Designing a nanobody against a Maf family protein, one edit at a time

The target is a Maf family protein from the bacterium Bartonella raoultii, and the stretch used here may be only one domain of it. Maf proteins are a widespread family, and several members are known to break down nucleotides. The binder is a nanobody, a single antibody domain that grips its target mostly with three loops, CDR1, CDR2 and CDR3. Everything below, from the shapes of the complexes to how well each design binds, is computed from models and has not been measured in a lab.

The target sequence is: MEINRLILASLSSYRAQLLKKAGLSFFTKEASFDEREIEQTGKTKTPKELSCFLASAKAKNVSDCYCDSLVIGCDQVLDLEGKVLHKVTNSKEAHQRLRDLSGKKHSLHSAVALFQNGQEIWVES

The starting nanobody is: QVQLVESGGGLVQAGGSLRLSCAASRRISDFWAVAWFRQAPGKEREFVAKINKVTEVLTYGDSVKGRFTISRDNAEYLVYLQMDSLKPEDTAVYYCAAALKSGRLLLPEYYDYWGQGTQVTVSS

A model of the two together, with the target as the first chain:
Amino acid sequence: MEINRLILASLSSYRAQLLKKAGLSFFTKEASFDEREIEQTGKTKTPKELSCFLASAKAKNVSDCYCDSLVIGCDQVLDLEGKVLHKVTNSKEAHQRLRDLSGKKHSLHSAVALFQNGQEIWVES
Amino acid sequence: QVQLVESGGGLVQAGGSLRLSCAASRRISDFWAVAWFRQAPGKEREFVAKINKVTEVLTYGDSVKGRFTISRDNAEYLVYLQMDSLKPEDTAVYYCAAALKSGRLLLPEYYDYWGQGTQVTVSS
């Protein structure tokens, strides 16, 4: 396998920093996909499965555009008793979210996907 | 108990086509992924193609990309491998395999269930 470079399919500075701390050299590219299509898919997937699906979709989206580059996609899904909780957008939502989570079982599912030339090499959660 | 049964193998001329079937005793959607591997005499098992149920991605080995197509039936008990433009180098026993969990699914060690295989022979 000839690998020209490593690409992180994310503009998240936090995720880029984690890879740098692991000693990796890479470029970053923004991934995109249809959010409405993802919402329909999310109806049939568990929160853990959704994290893997989204991580893979990001990696594939970028890898289709960058021949022979190895592409990493990532995603995290918050799971409250089987329900996907979306990212909060303000401090009111954040306070309500913390109250909603209080005393309940919740999980954070993190997934990593590795793609090259639109092909899935590895997906893990 | 999970059973996987391959069928559709046989002798075919180079340049010809063949379709393999893998019949599963459970729904394909019950697995994380279902794949085809092949093994020529004296060689290691080689990855051919995979359907990942969770990511919905189809994956192909470099030697078969563009010639082989993996698919499944609507009832999700059958996985197919359509093999076009066959070459003598494609001669092998073809195995269906299924994985219960995520992992390095290009590697045969990550698959939990295996069929007995079906012989494909491509004559020149």

Residues are numbered sequentially along each chain, not by an antibody scheme. The site on the target has two sides. One is helical, with T41, E49, C52, F53, S56 and K60, plus K45 in a nearby loop. The other is strand, with F115 and the run from Q119 to E124, flanked by loop residues N117 and S125. It mixes greasy patches (F53, F115, I121, W122, V123) with charges of both signs.

In the starting model, the binder's CDR2 does much of the work. K50 forms a salt bridge with the target's E120, K53 with E49, and E56 with K45. V54 and V57 rest against E49 and F115. W32 in CDR1 covers C52, while in CDR3 S102 hydrogen-bonds to E124 and R104 lies on W122. Each design below edits the template, meaning the best design so far.

I'm curious whether F31L+K53S+R104Y, spread over all three loops, holds the target more firmly than the template does. Yes, more firmly, by prediction, so all three edits are carried forward. F31 has no steady contact with the target, and neither does L31. K53 gives up its salt bridge with E49, and S53 only grazes K45. R104 lies on W122, whereas Y104 covers both I121 and W122. An aromatic ring probably suits that greasy pair better than a charged chain, though the three edits can't be separated.

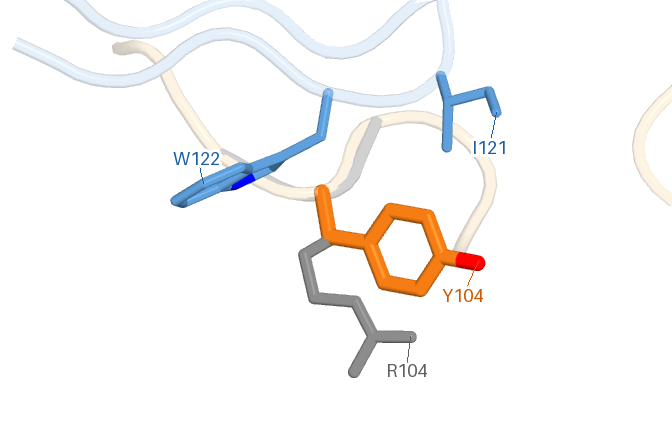
R104Y beside the target's I121 and W122, with the old side chain in gray, the new one in orange and the target's residues in blue. These views use one predicted model apiece and draw its polar contacts as dashes; the text goes by what most predictions agree on, which may be fewer bonds.

Next to that tyrosine sits a glycine. Would you estimate that G103M improves, impairs or maintains binding? It likely impairs it, and by a large margin, so the template stays. G103 only lightly meets W122, V123 and E124, and with M103 the model no longer settles on a trustworthy placement. The likely reason is size: glycine has no side chain, and methionine brings a long one into a close-fitting spot.

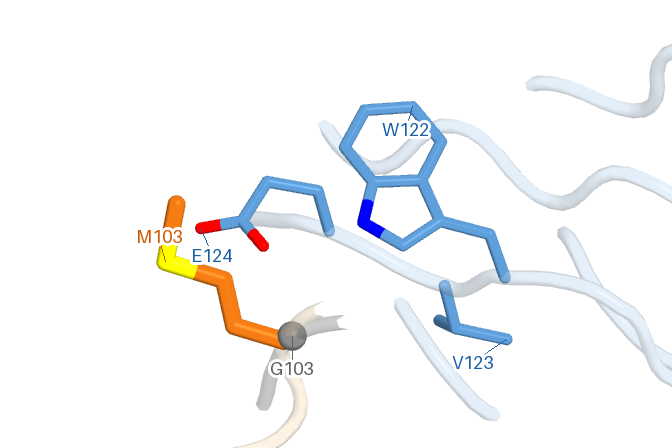
G103M laid onto the earlier design's pose, near the target's W122, V123 and E124.

Is K50R+E56W+L106S, two edits in CDR2 and one in CDR3, likely to be harmful to binding? Yes, likely very harmful, and the template is kept. K50 pairs with E120, E56 pairs with K45 and leans on F53, and L106 covers I121. None of these contacts can be traced in the new model, which has no reliable placement. Arginine keeps the positive charge at 50, but tryptophan cannot replace the negative charge that E56 offers K45. That may be part of the loss, though the edits came together.

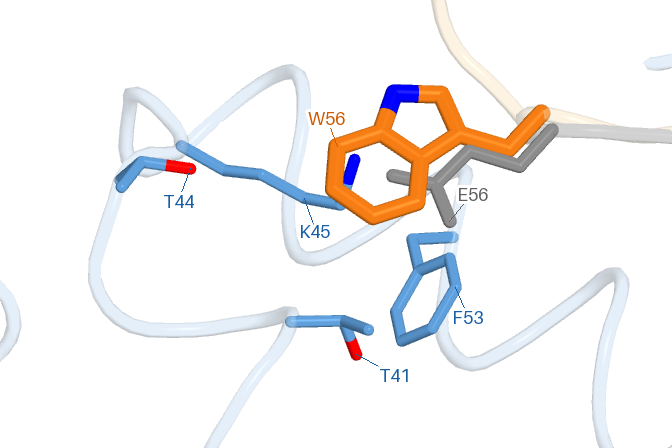
E56W near the target's T41, T44, K45 and F53.

Does S102K, a single edit in CDR3, make the binder stickier toward the target? No, it is likely far less sticky, and the template is unchanged. S102 sits lightly against V123, E124 and S125, and the lysine version gives no dependable pose. A positive charge near E124 might sound attractive, but lysine's long chain is probably too much for a place where a small serine fits.

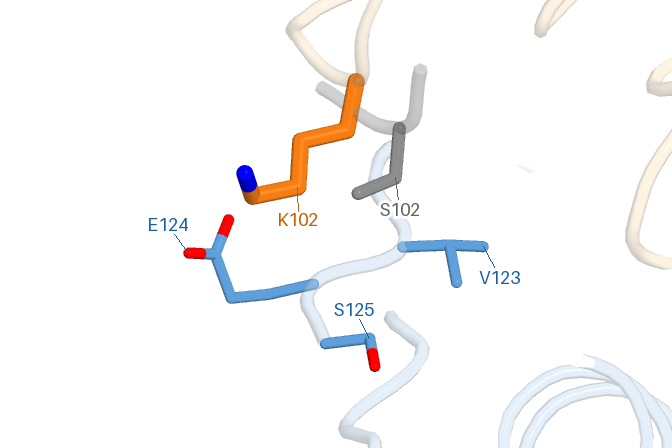
S102K near the target's V123, E124 and S125.

What does L106W, also in CDR3, do to the binding of the binder? It is predicted to enhance it, and W106 joins the template. L106 rests on I121 alone. W106 reaches across Q119 and I121, and its side chain also hydrogen-bonds to the backbone of E120 and I121. Since this is the only edit, the gain belongs to it. Tryptophan plausibly helps by being both broad and greasy and still able to form hydrogen bonds, which leucine's side chain cannot do.

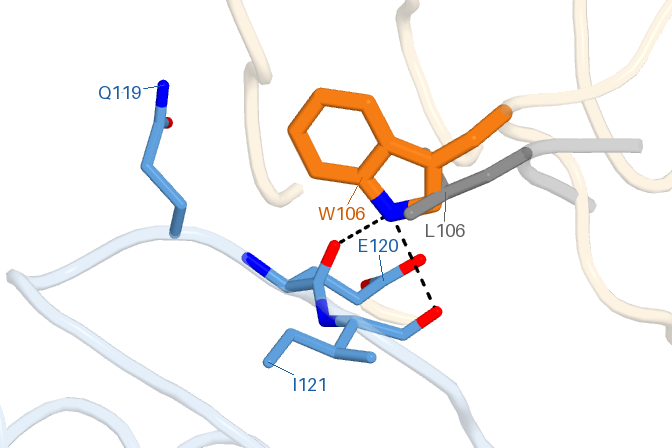
L106W beside the target's Q119, E120 and I121.

Is S102L+Y104M+W106Y, all within CDR3, harmful or helpful to the complex with the target? Harmful, according to the prediction, and severely so; the template stands. S102 loses its hydrogen bond to E124, and L102 leans on C52 and V123 instead. M104 still covers W122. Y106 keeps I121 but loses Q119 and both hydrogen bonds to the target's backbone, and W32 comes away from C52. The new greasy contacts probably don't make up for the lost hydrogen bonds, but no single edit can be blamed.

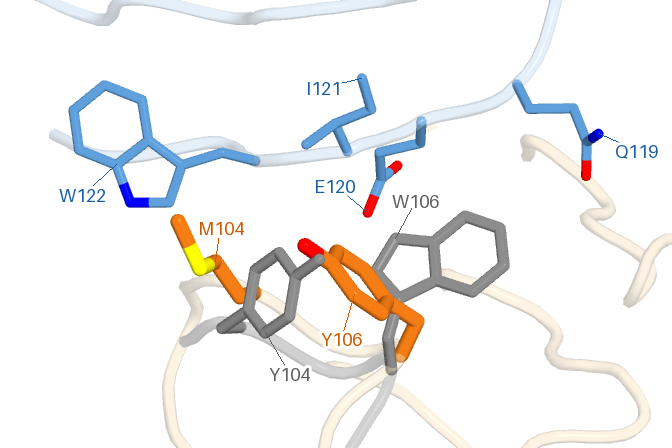
W106Y and Y104M near the target's Q119, E120, I121 and W122.

Does N52S+E109S+Y110D, one edit in CDR2 and two late in CDR3, leave the target bound more firmly than the template does? Yes, more firmly, by prediction, and all three edits are carried forward. This one is less obvious from the contacts. N52 hydrogen-bonds to E120, and S52 merely brushes it, while positions 109 and 110 have no steady contact before or after. Elsewhere, T55 and V57 now rest against E120, and the side chain of S102 switches its hydrogen bond from E124 to the backbone of V123. T59 lets go of Q119. Perhaps the smaller serine leaves room for its neighbors around E120, but the contacts don't settle it.

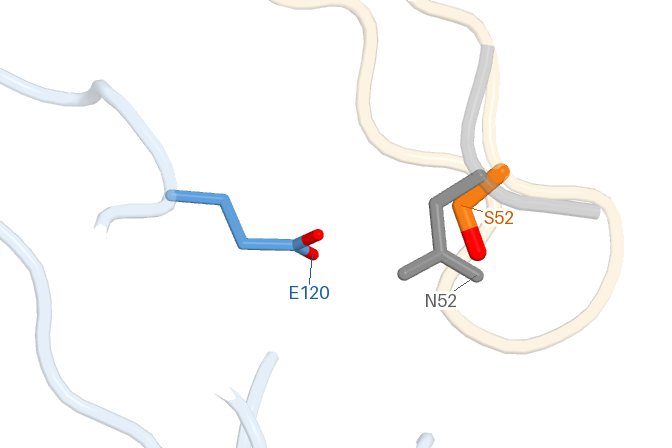
N52S beside the target's E120.

How would you estimate V54E+T55F+S102Q, which changes two neighbors in CDR2 and one residue in CDR3: does it improve, impair or maintain binding? It likely impairs it badly, so the template is kept. V54 hydrogen-bonds to K45 through its backbone and rests against E49. T55 touches S56, E120 and V123 and hydrogen-bonds to E120, while S102 holds V123. The new model offers no pose to trust. One likely problem is charge, because E54 would put a negative side chain beside the negative E49.

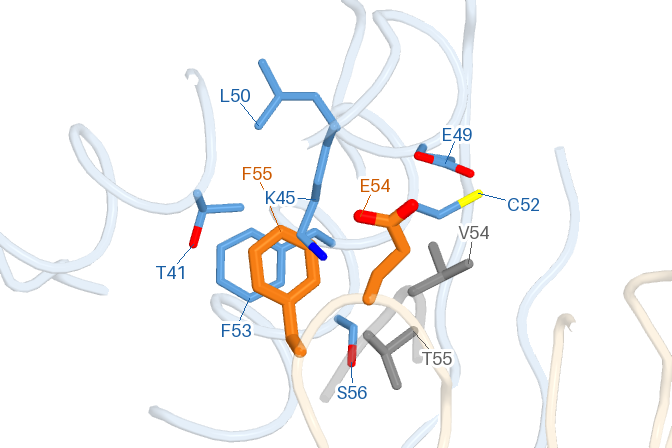
T55F and V54E laid onto the earlier design's pose, near the target's T41, K45, E49, L50, C52, F53 and S56.

Would E56R+G103E+Y104F, across CDR2 and CDR3, be harmful to binding? Yes, likely very harmful, and the template doesn't change. E56 has its salt bridge with K45, G103 forms a backbone-to-backbone hydrogen bond with V123, and Y104 covers I121 and W122. The variant has no well-defined placement. Arginine at 56 would set positive against positive at K45, a plausible cause, though G103E and Y104F may contribute too.

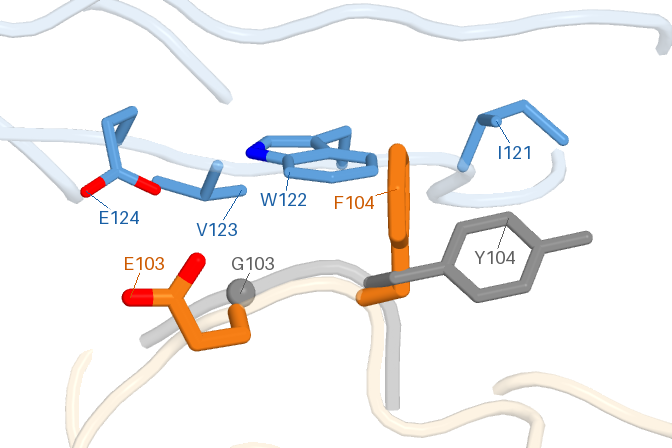
Y104F and G103E laid onto the earlier design's pose, near the target's I121, W122, V123 and E124.

Is I28T+S53L+W106I, with one edit in each loop, likely to make the binder stickier toward the target? No, likely less sticky, a clear loss but not a collapse. The template remains. Position 28 has no steady contact either way. S53 loses the hydrogen bond from its backbone to K45, and I106 has no steady contact where W106 had hydrogen bonds to the backbone of E120 and I121. K50's salt bridge with E120 also goes, and T55 and V57 leave E120. W32 picks up E120 and V57 picks up K60, but that doesn't compensate. Isoleucine's side chain can't form hydrogen bonds, which probably accounts for part of the drop.

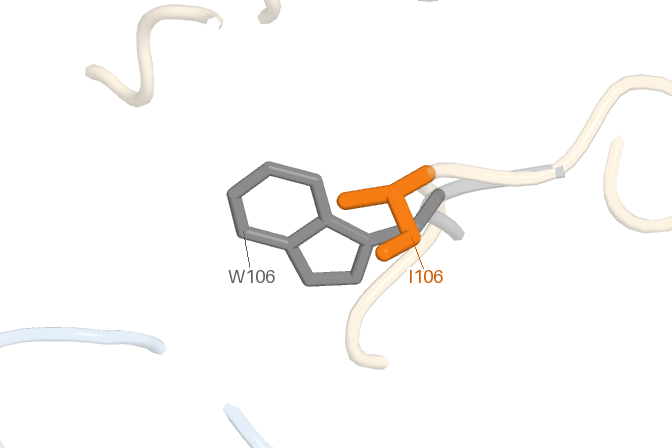
W106I, with the old binder laid onto the new pose and no target residue close enough to be drawn.

What does S52N+V54E+G103D, two edits in CDR2 and one in CDR3, do to the binding of the binder? It is predicted to impair it heavily, and the template holds. S52 only brushes E120, V54 contacts K45 and E49, and G103 shares its backbone hydrogen bond with V123. No reliable pose shows what replaces these contacts. Two of the edits add negative charge to a site that already has E49, E120 and E124, so repulsion is a reasonable guess.

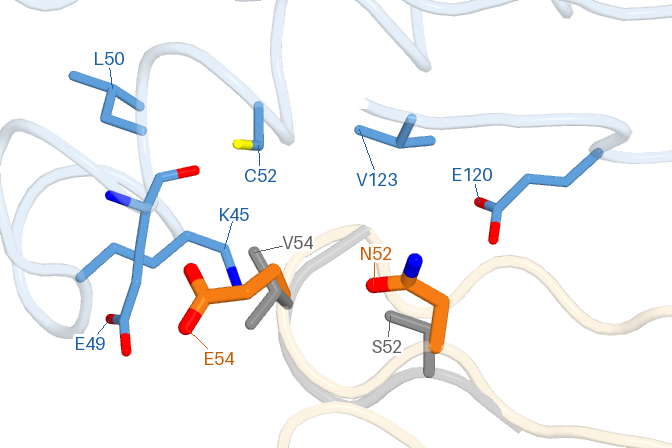
V54E and S52N laid onto the earlier design's pose, near the target's K45, E49, L50, C52, E120 and V123.

Is V57F+S102V+Y104E, one edit in CDR2 and two in CDR3, harmful or helpful to the complex with the target? Harmful, the models suggest, and strongly so; the template stays. V57 rests against F115 and E120, S102 hydrogen-bonds to the backbone of V123, and Y104 covers I121 and W122. The variant's placement is too uncertain to follow them. A charged glutamate is a poor replacement for a ring on greasy I121 and W122, which may explain some of the damage.

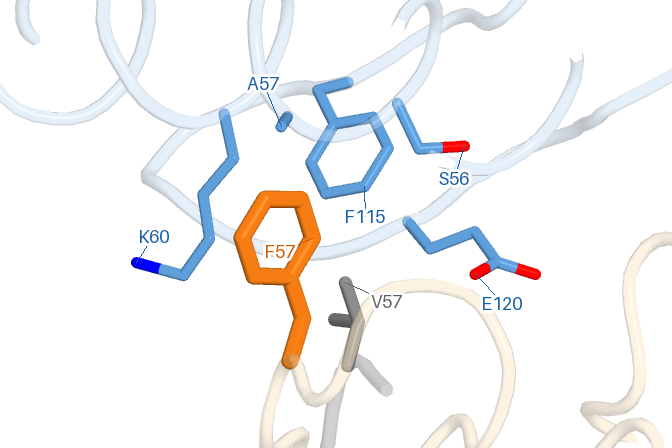
V57F near the target's S56, A57, K60, F115 and E120.

I'd like to know whether L107R, a single edit in CDR3, holds the target more firmly than the template does. No, just as firmly, by prediction, and the edit isn't adopted. Neither L107 nor R107 has a steady contact with the target. A few contacts shift elsewhere: T59 gains Q119, S53 loses its backbone hydrogen bond to K45, and W106 loses the one to E120's backbone but keeps I121's. A side chain with no partner on the target probably has little influence, even when it gains a charge.

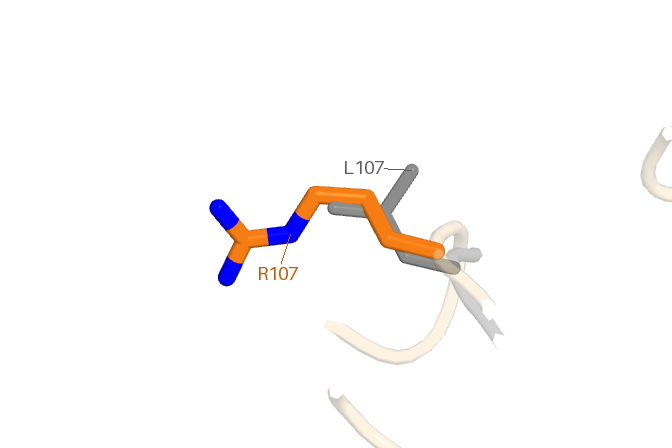
L107R, with no target residue close enough to be drawn.

Would S53G+S102N+Y104F, one edit in CDR2 and two in CDR3, improve, impair or maintain binding? It likely impairs it, a plain loss, and the template is kept. G53 only skims K45, without the backbone hydrogen bond S53 had. N102 keeps the hydrogen bond to the backbone of V123 but no longer rests against that residue. F104 just grazes I121 and W122, although T59 gains Q119. Weaker cover over the greasy strand fits the result, but the contacts don't show why losing tyrosine's hydroxyl would loosen the ring.

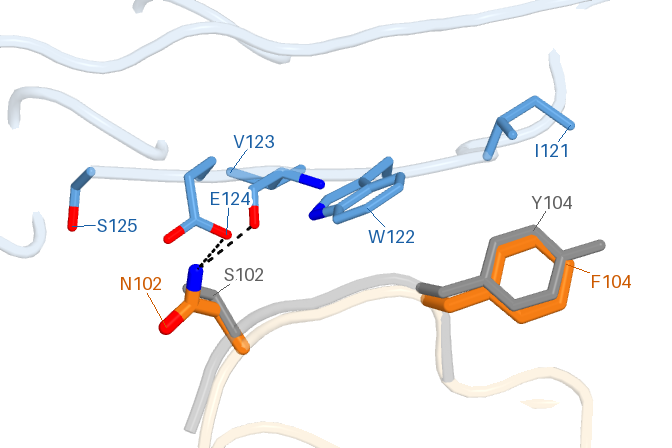
S102N and Y104F near the target's I121, W122, V123, E124 and S125.

Is W32S+S102T+G103R, one edit in CDR1 and two in CDR3, likely to be harmful to binding? Yes, likely very harmful, so the template is unchanged. W32 covers C52 and V123, S102 holds V123, and G103 has its backbone hydrogen bond to the same residue. The variant can't be placed with any confidence. Serine is far too small to cover what tryptophan covers, a likely contributor alongside the bulky arginine at 103.

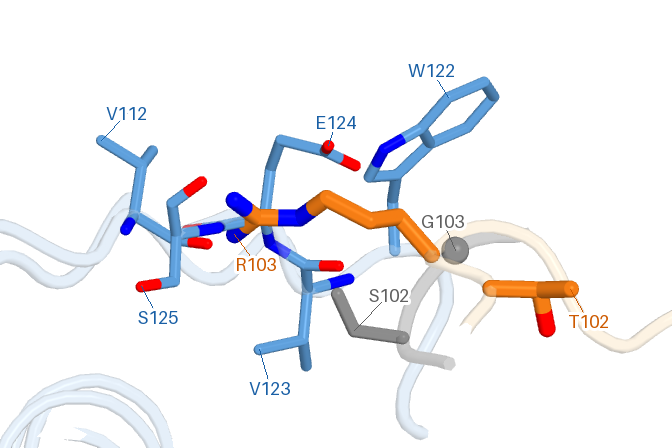
S102T and G103R laid onto the earlier design's pose, near the target's V112, W122, V123, E124 and S125.

Does P108E, a lone edit in CDR3, make the binder stickier toward the target? No, its stickiness is likely unchanged, and the template keeps its proline. Position 108 has no steady contact with the target before or after, and no other contact changes. With nothing nearby to attract or repel it, the new charge probably matters little.

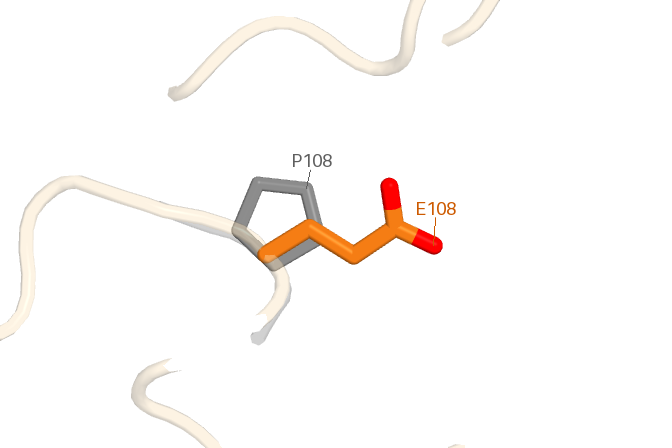
P108E, with no target residue close enough to be drawn.

What does V54I+V57F+G103A, two edits in CDR2 and one in CDR3, do to the binding of the binder? It is predicted to impair it greatly, and the template stands. I54 keeps both of V54's contacts, with K45 and E49. F57 spreads over S56, A57, K60 and F115 but leaves E120. A103 loses the backbone hydrogen bond to V123 and only skims W122 and V123. S53 loses K45, T55 leaves E120, W106 loses its hydrogen bond to E120's backbone, and T59 gains Q119. Small additions of bulk may be enough to disturb a close fit, though which one matters most is unclear.

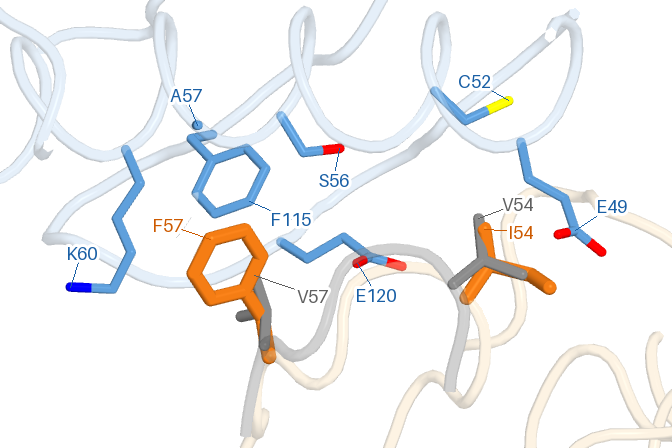
V57F and V54I near the target's E49, C52, S56, A57, K60, F115 and E120.

The best design is therefore the start plus F31L+K53S+R104Y, L106W and N52S+E109S+Y110D. It is predicted to bind far better than the start, with moderate confidence in its modeled interface. Its sequence is: QVQLVESGGGLVQAGGSLRLSCAASRRISDLWAVAWFRQAPGKEREFVAKISSVTEVLTYGDSVKGRFTISRDNAEYLVYLQMDSLKPEDTAVYYCAAALKSGYLWLPSDYDYWGQGTQVTVSS

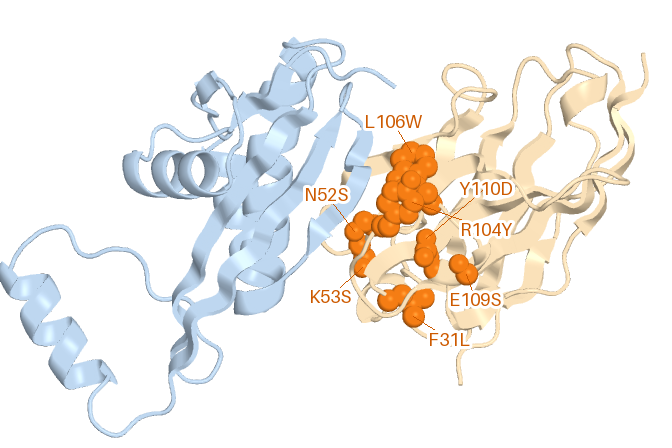
The whole final complex, with the target in pale blue, the binder in pale orange and the side chains that differ from the start as orange spheres.

What does this target want from a binder? The predictions favor a broad aromatic pair in CDR3. W106 has the clearest support, since it beat leucine on its own, and serine, tyrosine and isoleucine all appeared in losing groups. Y104 suits I121 and W122; arginine gave way to it, and methionine, phenylalanine and glutamate all came in designs that lost. W32 looks worth keeping over C52 and V123, though it was tested only in company.

Beside the aromatics, the predictions favor staying small. G103 lost with every replacement tried, but only methionine was tested alone. S102 follows the same pattern, with lysine as its lone test.

In CDR2, the modeled interface relies on opposite charges, K50 with E120 and E56 with K45, and E56 fared badly when swapped for tryptophan or arginine in groups. V54 and V57 seem best left as modest greasy residues: glutamate at 54 came with heavy losses twice, as did phenylalanine at 57. T55 is best kept for its contacts with E120, and serine is the best choice seen so far at 52 and 53. All of these rest on grouped edits, so they are leanings, not rules.

Positions 107 and 108 appear free to change, at least to the one residue tried at each, but they offer no predicted gain. The things to avoid are bulk at 102 and 103, negative charge facing E49, positive charge facing K45, and anything that trades away the aromatic cover over I121 and W122.